The target was biofilm development protein YmgB/AriR.

Target sequence: MGIPGQALQNTHETLSQIIGKGIMELHRQGVDIQLGNLLAYLTGEQEKESDEARRFFIDLAIGLLSI

Starting antibody Fv, numbered sequentially along each chain: VH: EVQLVESGGGLVQPGGSLRLSCAASGFTFNVYDMNWVRQAPGKGLEWVGEIRSKVYSYTTHYAESVKGRFTISRDDSKNSLYLQMNSLKTEDTAVYYCARAQKLLSSGGYFPLFMDPWGQGTTVTVSS VL: DIVMTQTPLSLSVTPGQPASISCKSSQSLEVGKGKYNLNWVLQKPGQSPQRLIYEVSNRSSGVPDRFSGSGSGTDFTLKISRVEAEDVGVYYCMQMLGPPTFGQGTKLEIK

In silico complex, binder last:
């Protein structure tokens, strides 16, 4: 049984977590927080990620930010 | 899964033109800078040029040996990279590879740049 | 342009023996403190190039640990602790700090 807003809410929270972690990591490393640097970070994280579900969400984050 | 496939190679006379294509699949093409690299018969690898991603305004750069004769373009809606080669010379004879520029954030705040993956190549022969 | 010089240009190695390839750049490849843009690419016979090692010493996925990279500044080394038949091909060092350039290649053969 699906709760209509729940899947969208969970996706939004997951994307926010991925993007937020990326911004925090750029800051921690002393890298300028710019879209190009965030995309480079996320594409690198996707390359390293072995969990298929996590890779999927990283791909969604990359897609969202590339519009 | 991640693939690059070049096409459009063939035989052409000096002074002629040829257009190569590189079809990308299995990754979000529009966020990656893309490169062309060539290899003359029995020789090593030579960078031809790059085109940057949309976030970097599709800026292009070329090796001096091809500048003014070759033009790199891309169509992100078709996941495709192109190399327009004009005023071809016999020294342009080579296998042409497309390659994706890749980066990983390294400790100390750096994005080391490398090429991965590479396509299978397409052969261009410039001969009378 | 940054010139990349490899030595030797050809190696013939008995299986199980070590191999070492040197790459020297005409200027420092440093991108940050202690970090260098030096990559190794392998082209096996009849195949396209493939990434072997990036940022001096990081092995690509699926690359055996008998491959190791080291170096700093302008001097870098690729070592294979025990050469196997599958290791044959041409090894290139390359940099992307400036316009990309490659070493001449080192052809590795089995003796």
């Amino acid at each position: 049984m699906g709760i209509p807003g729940q899947a969208l809410q969970n996706t939004h929270e997951t994307l926010s977590q991925i993007i937020g972690k990326g911004i925090m990591e750029l800051h921690r490393q002393g890298v300028d927080i710019q879209l190009g640097n965030l995309l480079a970070y996320l594409t690198g994280e996707q390359e390293k990620e072995s969990d298929e579900a996590r890779r999927f969400f990283i791909d969604l984050a990359i897609g969202l930010l590339s519009i | 899964e991640v693939q690059l496939v070049e096409s459009g190679g063939g035989l052409v006379q000096p002074g002629g033109s040829l257009r190569l294509s590189c079809a990308a699949s299995g990754f979000t093409f529009n966020v990656y800078d893309m490169n062309w690299v060539r290899q003359a018969p029995g020789k090593g690898l030579e960078w031809v040029g790059e085109i940057r991603s949309k976030v970097y305004s599709y800026t292009t750069h070329y090796a001096e040996s091809v500048k003014g004769r070759f033009t790199i373009s891309r169509d992100d809606s078709k996941n495709s990279l192109y190399l327009q080669m004009n005023s071809l010379k016999t020294e342009d004879t080579a296998v042409y590879y497309c390659a994706r520029a890749q980066k990983l954030l390294s400790s100390g705040g750096y994005f080391p740049l490398f090429m991965d993956p590479w396509g299978q190549g397409t052969t261009v022969t410039v001969s009378s | 342009d940054i010139v990349m010089t490899q030595t030797p240009l050809s190696l013939s190695v008995t299986p199980g023996q070590p191999a070492s390839i040197s790459c020297k750049s005409s200027q420092s490849l440093e991108v940050g403190k202690g970090k260098y843009n030096l990559n190794w690419v392998l082209q096996k016979p009849g195949q396209s190039p493939q990434r072997l090692i990036y940022e001096v010493s990081n092995r690509s996925s699926g690359v055996p640990d008998r491959f190791s990279g080291s170096g700093s500044g302008t001097d870098f080394t690729l070592k294979i602790s025990r050469v196997e038949a599958e290791d044959v091909g041409v090894y290139y060092c390359m940099q992307m700090l400036g316009p990309p350039t490659f070493g001449q290649g080192t052809k590795l053969e089995i003796k």

All structures and effects below came from comparing computed models, and none was measured.

The first step was VH Lys103Arg/Gly108Leu. Lys103 had rested against target Ala40, and the Gly108 backbone had hydrogen-bonded to target Gln29. The prediction read as a probable loss in affinity, so the starting design remained the running best. The variant could not be placed reliably on the target, and neither substitution could be blamed alone.

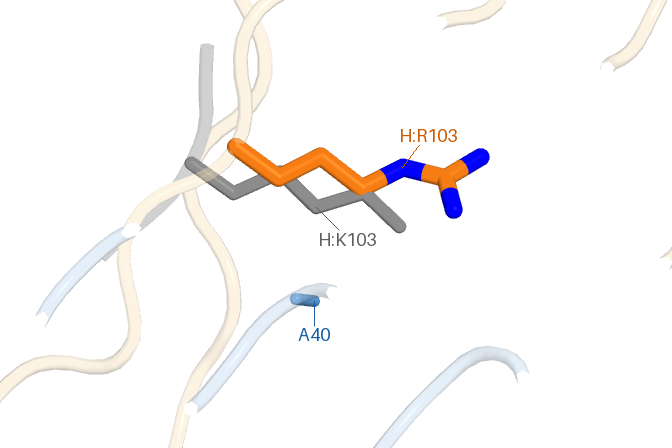
VH Lys103Arg beside target Ala40, with the old side chain in gray, the new one in orange and the target in blue. Here and below, any dashes link polar atoms that lie close in one sampled model; the description keeps to bonds found in a majority of the models.

Next came VH Thr28Trp in CDR-H1, where threonine had hydrogen-bonded to target Asp59 and touched Ile62. The substitution appeared to improve predicted binding and was carried forward. Tryptophan hydrogen-bonded to both the side chain and backbone of target Asp59 and lay against Asp59, Ile62 and Gly63. Its broad ring probably suited the helix surface left open by glycine. Elsewhere, VH Val55 lost contact with target Gly36, and VH Arg100 lost its salt bridge to target Glu47.

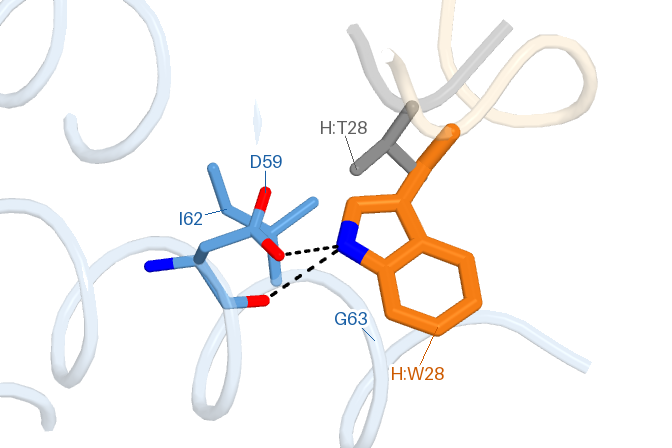
VH Thr28Trp with target Asp59, Ile62 and Gly63.

VH Gly108Tyr replaced the CDR-H3 glycine whose backbone bonded to target Gln29. Introducing it decreased predicted affinity, and it was dropped. No dependable binding pose emerged. Since both variants with a bulky residue here had fared worse, the loop may have needed glycine's small size or backbone flexibility.

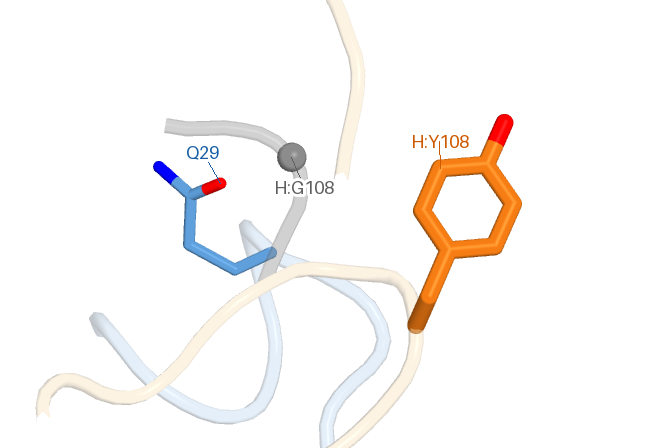
VH Gly108Tyr, overlaid on the earlier design's pose, with target Gln29.

VH Tyr56Asn/Asp116Ser changed two loops. Tyr56 in CDR-H2 had only grazed target Gly36 and Asn37, while Asp116 in CDR-H3 had sat near the likewise negative target Glu47. Against the running best, the variant ranked far higher for predicted binding, and both substitutions were kept. Asn56 made no stable contact, and Ser116 just brushed target Glu47. The VH Arg100 salt bridge and VH Val55 contact returned, and VH Gln102 gained a hydrogen bond to target Thr43, although VH Gly109 lost its backbone bond to target Gln29. Relief of charge repulsion was a plausible cause, but the two substitutions were not tested separately.

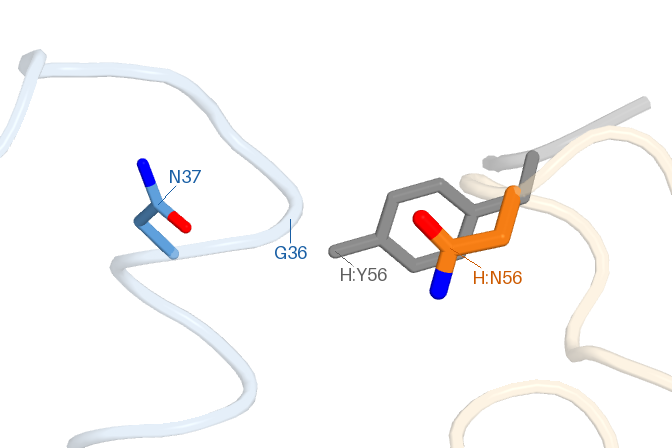
VH Tyr56Asn with target Gly36 and Asn37.

VH Val31Leu altered a CDR-H1 residue nestled against target Leu39 and Ile62. The model pointed to a large loss in affinity, and valine stayed. The variant's position on the target was uncertain, but the longer leucine may not have fitted where the compact valine had.

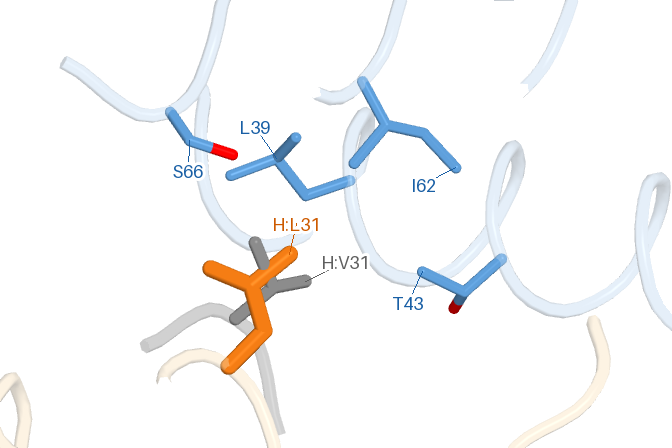
VH Val31Leu with target Leu39, Thr43, Ile62 and Ser66.

VH Asn30Gln/Val31Met changed that same valine along with Asn30, which had lightly touched target Ser66. The pair appeared to impair modelled binding severely and was discarded. Again there was no trustworthy pose. The result was consistent with limited room at VH position 31, though Gln30 could also have contributed.

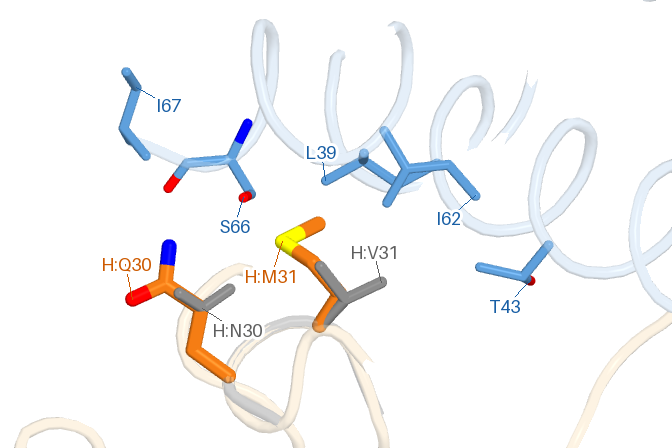
VH Asn30Gln/Val31Met, overlaid on the earlier design's pose, with target Leu39, Thr43, Ile62, Ser66 and Ile67.

The following step, VH Pro112Asn, involved a CDR-H3 residue with no lasting target contact. Introducing it increased predicted affinity, and the variant became the running best. Asn112 did not engage the target either, but neighbouring VH Phe111 gained contact with target Tyr41. The benefit was probably indirect, with the loop settling differently once proline's backbone constraint was removed.

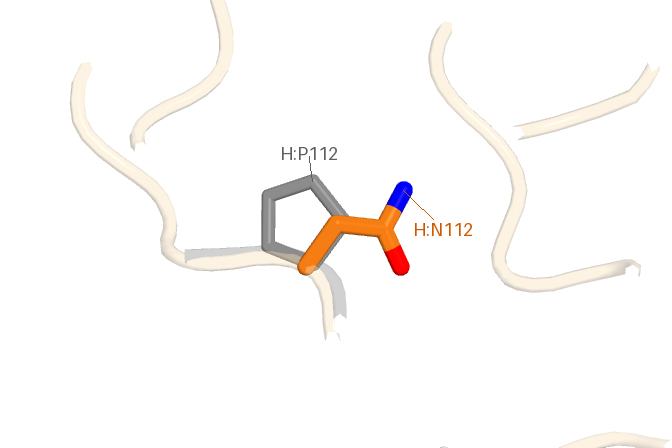
VH Pro112Asn, with no target residue near enough to draw.

VH Leu105Asn put an amide in place of a CDR-H3 leucine lying against target Gln29 and Tyr41. Compared with the running best, it ranked far lower for computed binding and was rejected. Asn105 retained only the Tyr41 contact. VH Phe114 gained contact with target Glu47, but hydrogen bonds from VH Gln102 to target Thr43 and VH Gly108 to target Gln29 disappeared, as did the VH Phe111 contact with target Tyr41. Leucine's nonpolar bulk had probably helped seat the whole loop.

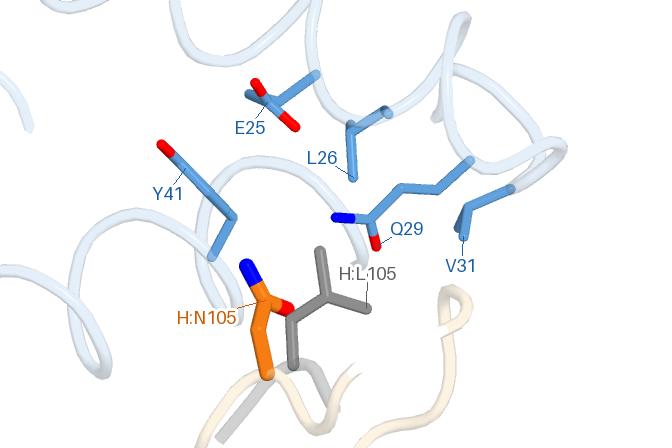
VH Leu105Asn with target Glu25, Leu26, Gln29, Val31 and Tyr41.

VH Tyr32Ser exchanged the CDR-H1 ring that had leaned on target Thr43. The computed verdict was a large drop in affinity, so tyrosine was retained. Serine made no consistent contact, and VH Gln102 lost a hydrogen bond to the same threonine. The ring likely both covered Thr43 and supported that bond.

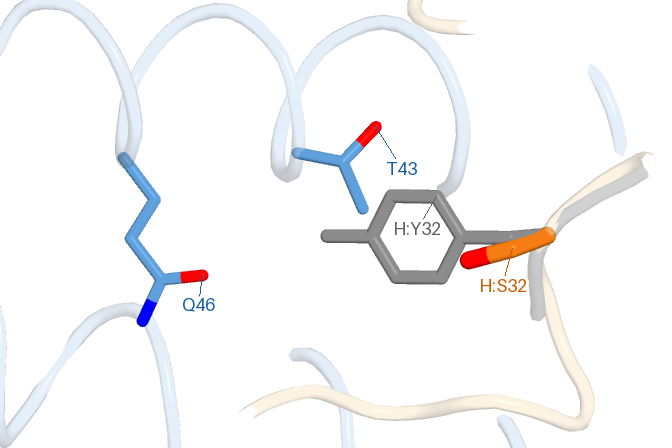
VH Tyr32Ser with target Thr43 and Gln46.

VH Arg52Gln removed a charge from a CDR-H2 position with no persistent target contact. It appeared to have essentially no effect on predicted binding and was not adopted. Gln52 also stayed off the target. CDR-H3 contacts shifted, perhaps offsetting one another: among the changes, VH Tyr110 reached target Leu26 and Ala40, while VH Leu105 left target Tyr41.

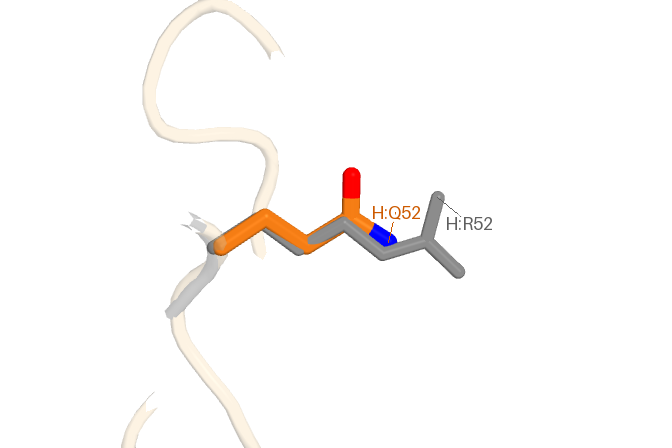
VH Arg52Gln, with no target residue near enough to draw.

VH Ser106Gln lengthened a CDR-H3 residue that had skimmed target Gln29. Introducing it left expected affinity about the same, and the running best stood. Glutamine found no stable partner, suggesting a peripheral position. VH Phe111 lost its contact with target Tyr41 at no evident cost.

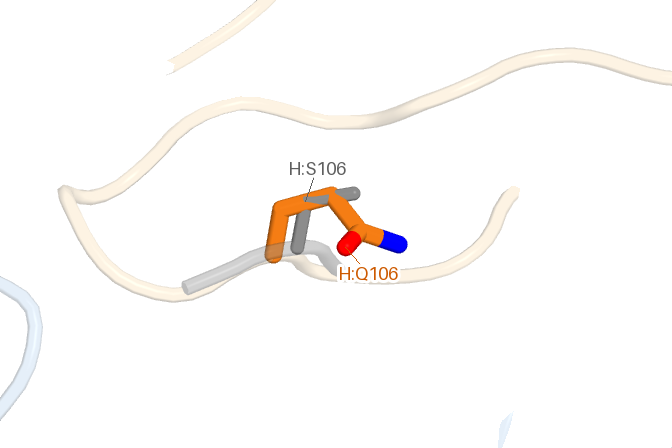
VH Ser106Gln, with no target residue within drawing range.

VH Trp28Thr/Gln102Ile combined a reversion with a CDR-H3 substitution. Trp28 had bonded to target Asp59 and covered Ile62 and Gly63, while Gln102 had bonded to the backbone and side chain of target Thr43 and touched Glu47. Benchmarked against the running best, the variant ranked lower for predicted binding and was set aside. Thr28 kept only target Ile62, Ile102 kept only target Glu47, and VH Phe111 parted from target Tyr41. The missing hydrogen bonds probably mattered, although the reversion alone might have explained the decline.

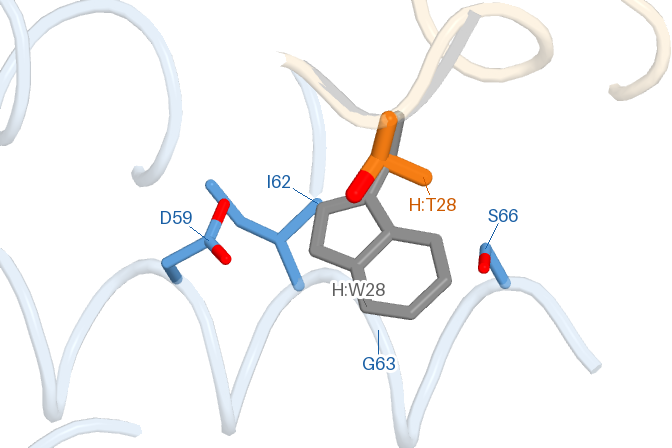
VH Trp28Thr with target Asp59, Ile62, Gly63 and Ser66.

VH Phe114Leu replaced a CDR-H3 ring in marginal contact with target Glu47. The prediction suggested no real difference in affinity, and phenylalanine stayed. Leucine had no regular contact, and VH Leu104 drew away from target Lys48. The ring seemed to contribute little.

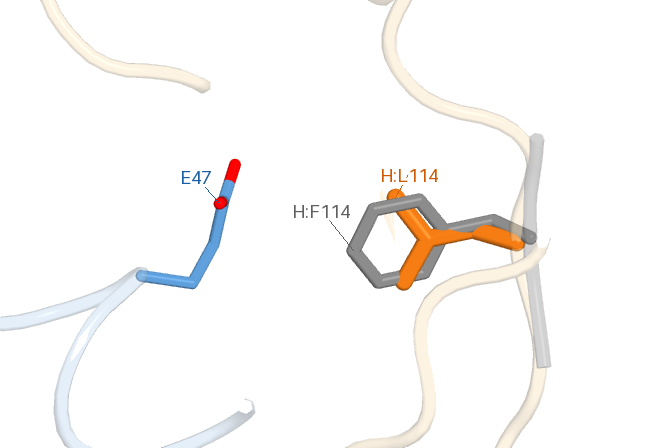
VH Phe114Leu with target Glu47.

VH Phe111Ile changed the CDR-H3 residue spanning target Asn37, Ala40 and Tyr41. It appeared to weaken predicted binding greatly and was not kept. Isoleucine only just reached Ala40, and new packing between VH Gln102 and target Thr43 did not compensate. A shorter, branched side chain probably could not cover this stretch of helix as the flat ring had.

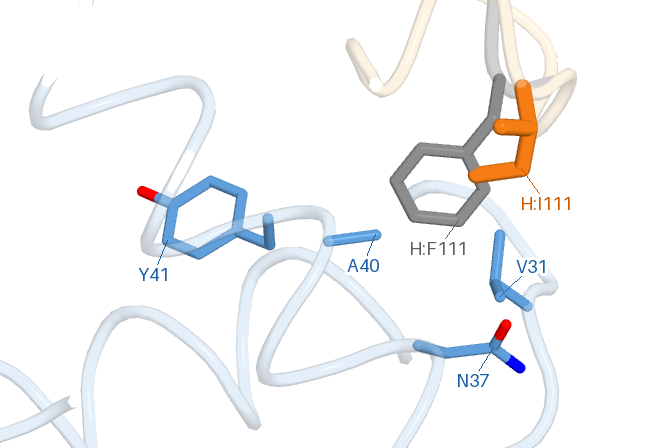
VH Phe111Ile with target Val31, Asn37, Ala40 and Tyr41.

VH Ser116Ala removed the hydroxyl from the serine at the fringe of target Glu47. Introducing it left modelled affinity essentially unchanged, so serine remained. Alanine made no firm contact. VH Gln102 and Phe114 settled against target Thr43 and Glu47, respectively, while VH Phe111 lost target Tyr41. The tie suggested that lacking a negative charge mattered more here than having a hydroxyl.

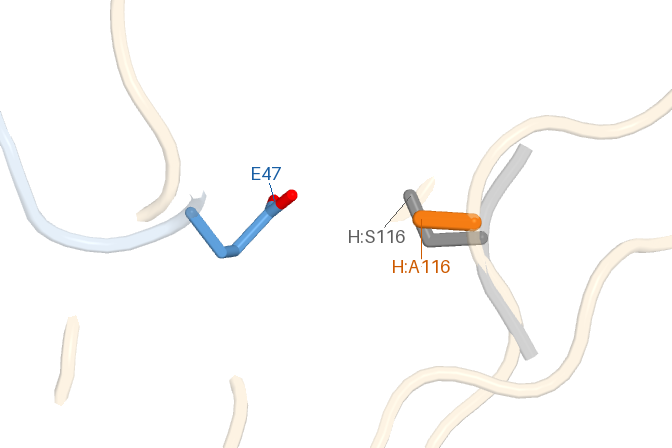
VH Ser116Ala with target Glu47.

VH Phe114Tyr added a hydroxyl to the ring that had grazed target Glu47. It ranked about level with the running best for predicted binding and was not carried forward. Tyrosine hydrogen-bonded to Glu47, and VH Tyr110 met target Leu26 and Asn37. However, VH Gln102 lost its bond to the target Thr43 backbone, and VH Leu104 and Leu105 lost target Lys48 and Tyr41, respectively. Gains and losses may have cancelled.

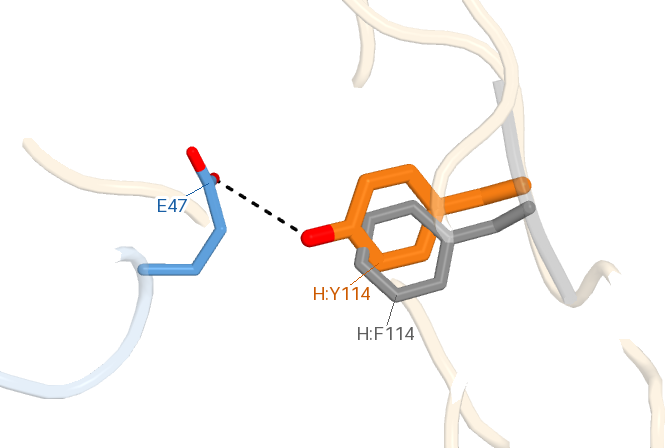
VH Phe114Tyr with target Glu47.

VH Trp28Asp/Val55Thr replaced the tryptophan on target Asp59, Ile62 and Gly63 and the CDR-H2 valine on target Gly36. The prediction indicated a large loss in affinity, and the pair was dropped. The complex could not be modelled with confidence. Losing the ring and putting a negative charge near target Asp59 was a plausible cause, but the share due to Thr55 was unknown.

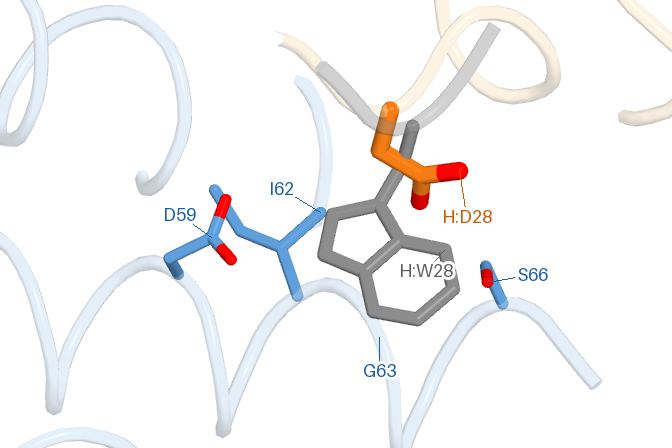
VH Trp28Asp, overlaid on the earlier design's pose, with target Asp59, Ile62, Gly63 and Ser66.

The overall best design carried VH Thr28Trp/Tyr56Asn/Pro112Asn/Asp116Ser. It ranked far above the start for predicted binding, with a confidently modelled interface.

Final sequence: VH: EVQLVESGGGLVQPGGSLRLSCAASGFWFNVYDMNWVRQAPGKGLEWVGEIRSKVNSYTTHYAESVKGRFTISRDDSKNSLYLQMNSLKTEDTAVYYCARAQKLLSSGGYFNLFMSPWGQGTTVTVSS VL: DIVMTQTPLSLSVTPGQPASISCKSSQSLEVGKGKYNLNWVLQKPGQSPQRLIYEVSNRSSGVPDRFSGSGSGTDFTLKISRVEAEDVGVYYCMQMLGPPTFGQGTKLEIK

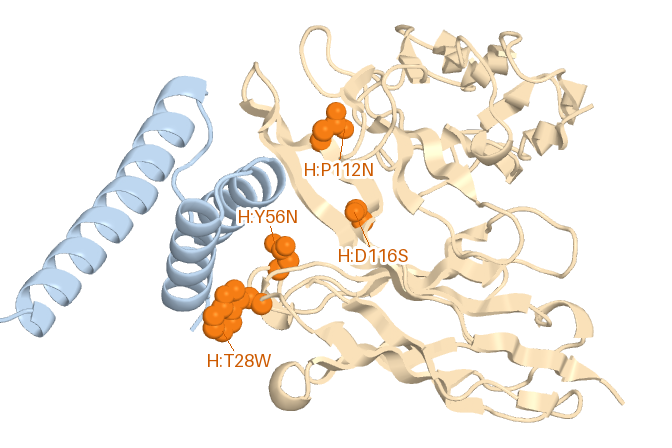
The whole final complex, with the target in pale blue, the binder in pale orange and side chains that differ from the start as orange spheres.

In CDR-H1, the predictions favored tryptophan at VH 28 against target Asp59, Ile62 and Gly63, a compact valine at VH 31 beside target Ile62, and tyrosine at VH 32 over target Thr43. In CDR-H3, they favored nonpolar leucine at VH 105 on target Gln29 and Tyr41, glycine at VH 108, an aromatic ring at VH 111 across target Asn37, Ala40 and Tyr41, and asparagine over proline at VH 112. The best model also had VH Gln102 hydrogen-bonding to target Thr43, and both VH Arg100 and VL framework Arg51 forming salt bridges to target Glu47, with a small neutral residue nearby at VH 116.

The substitutions tried at VH 52, 106 and 114 made little difference. The predictions argued against longer side chains at VH 31, bulk at VH 108, a small polar residue at VH 105, removing the rings at VH 28, 32 or 111, and probably negative charge near target Glu47 or Asp59.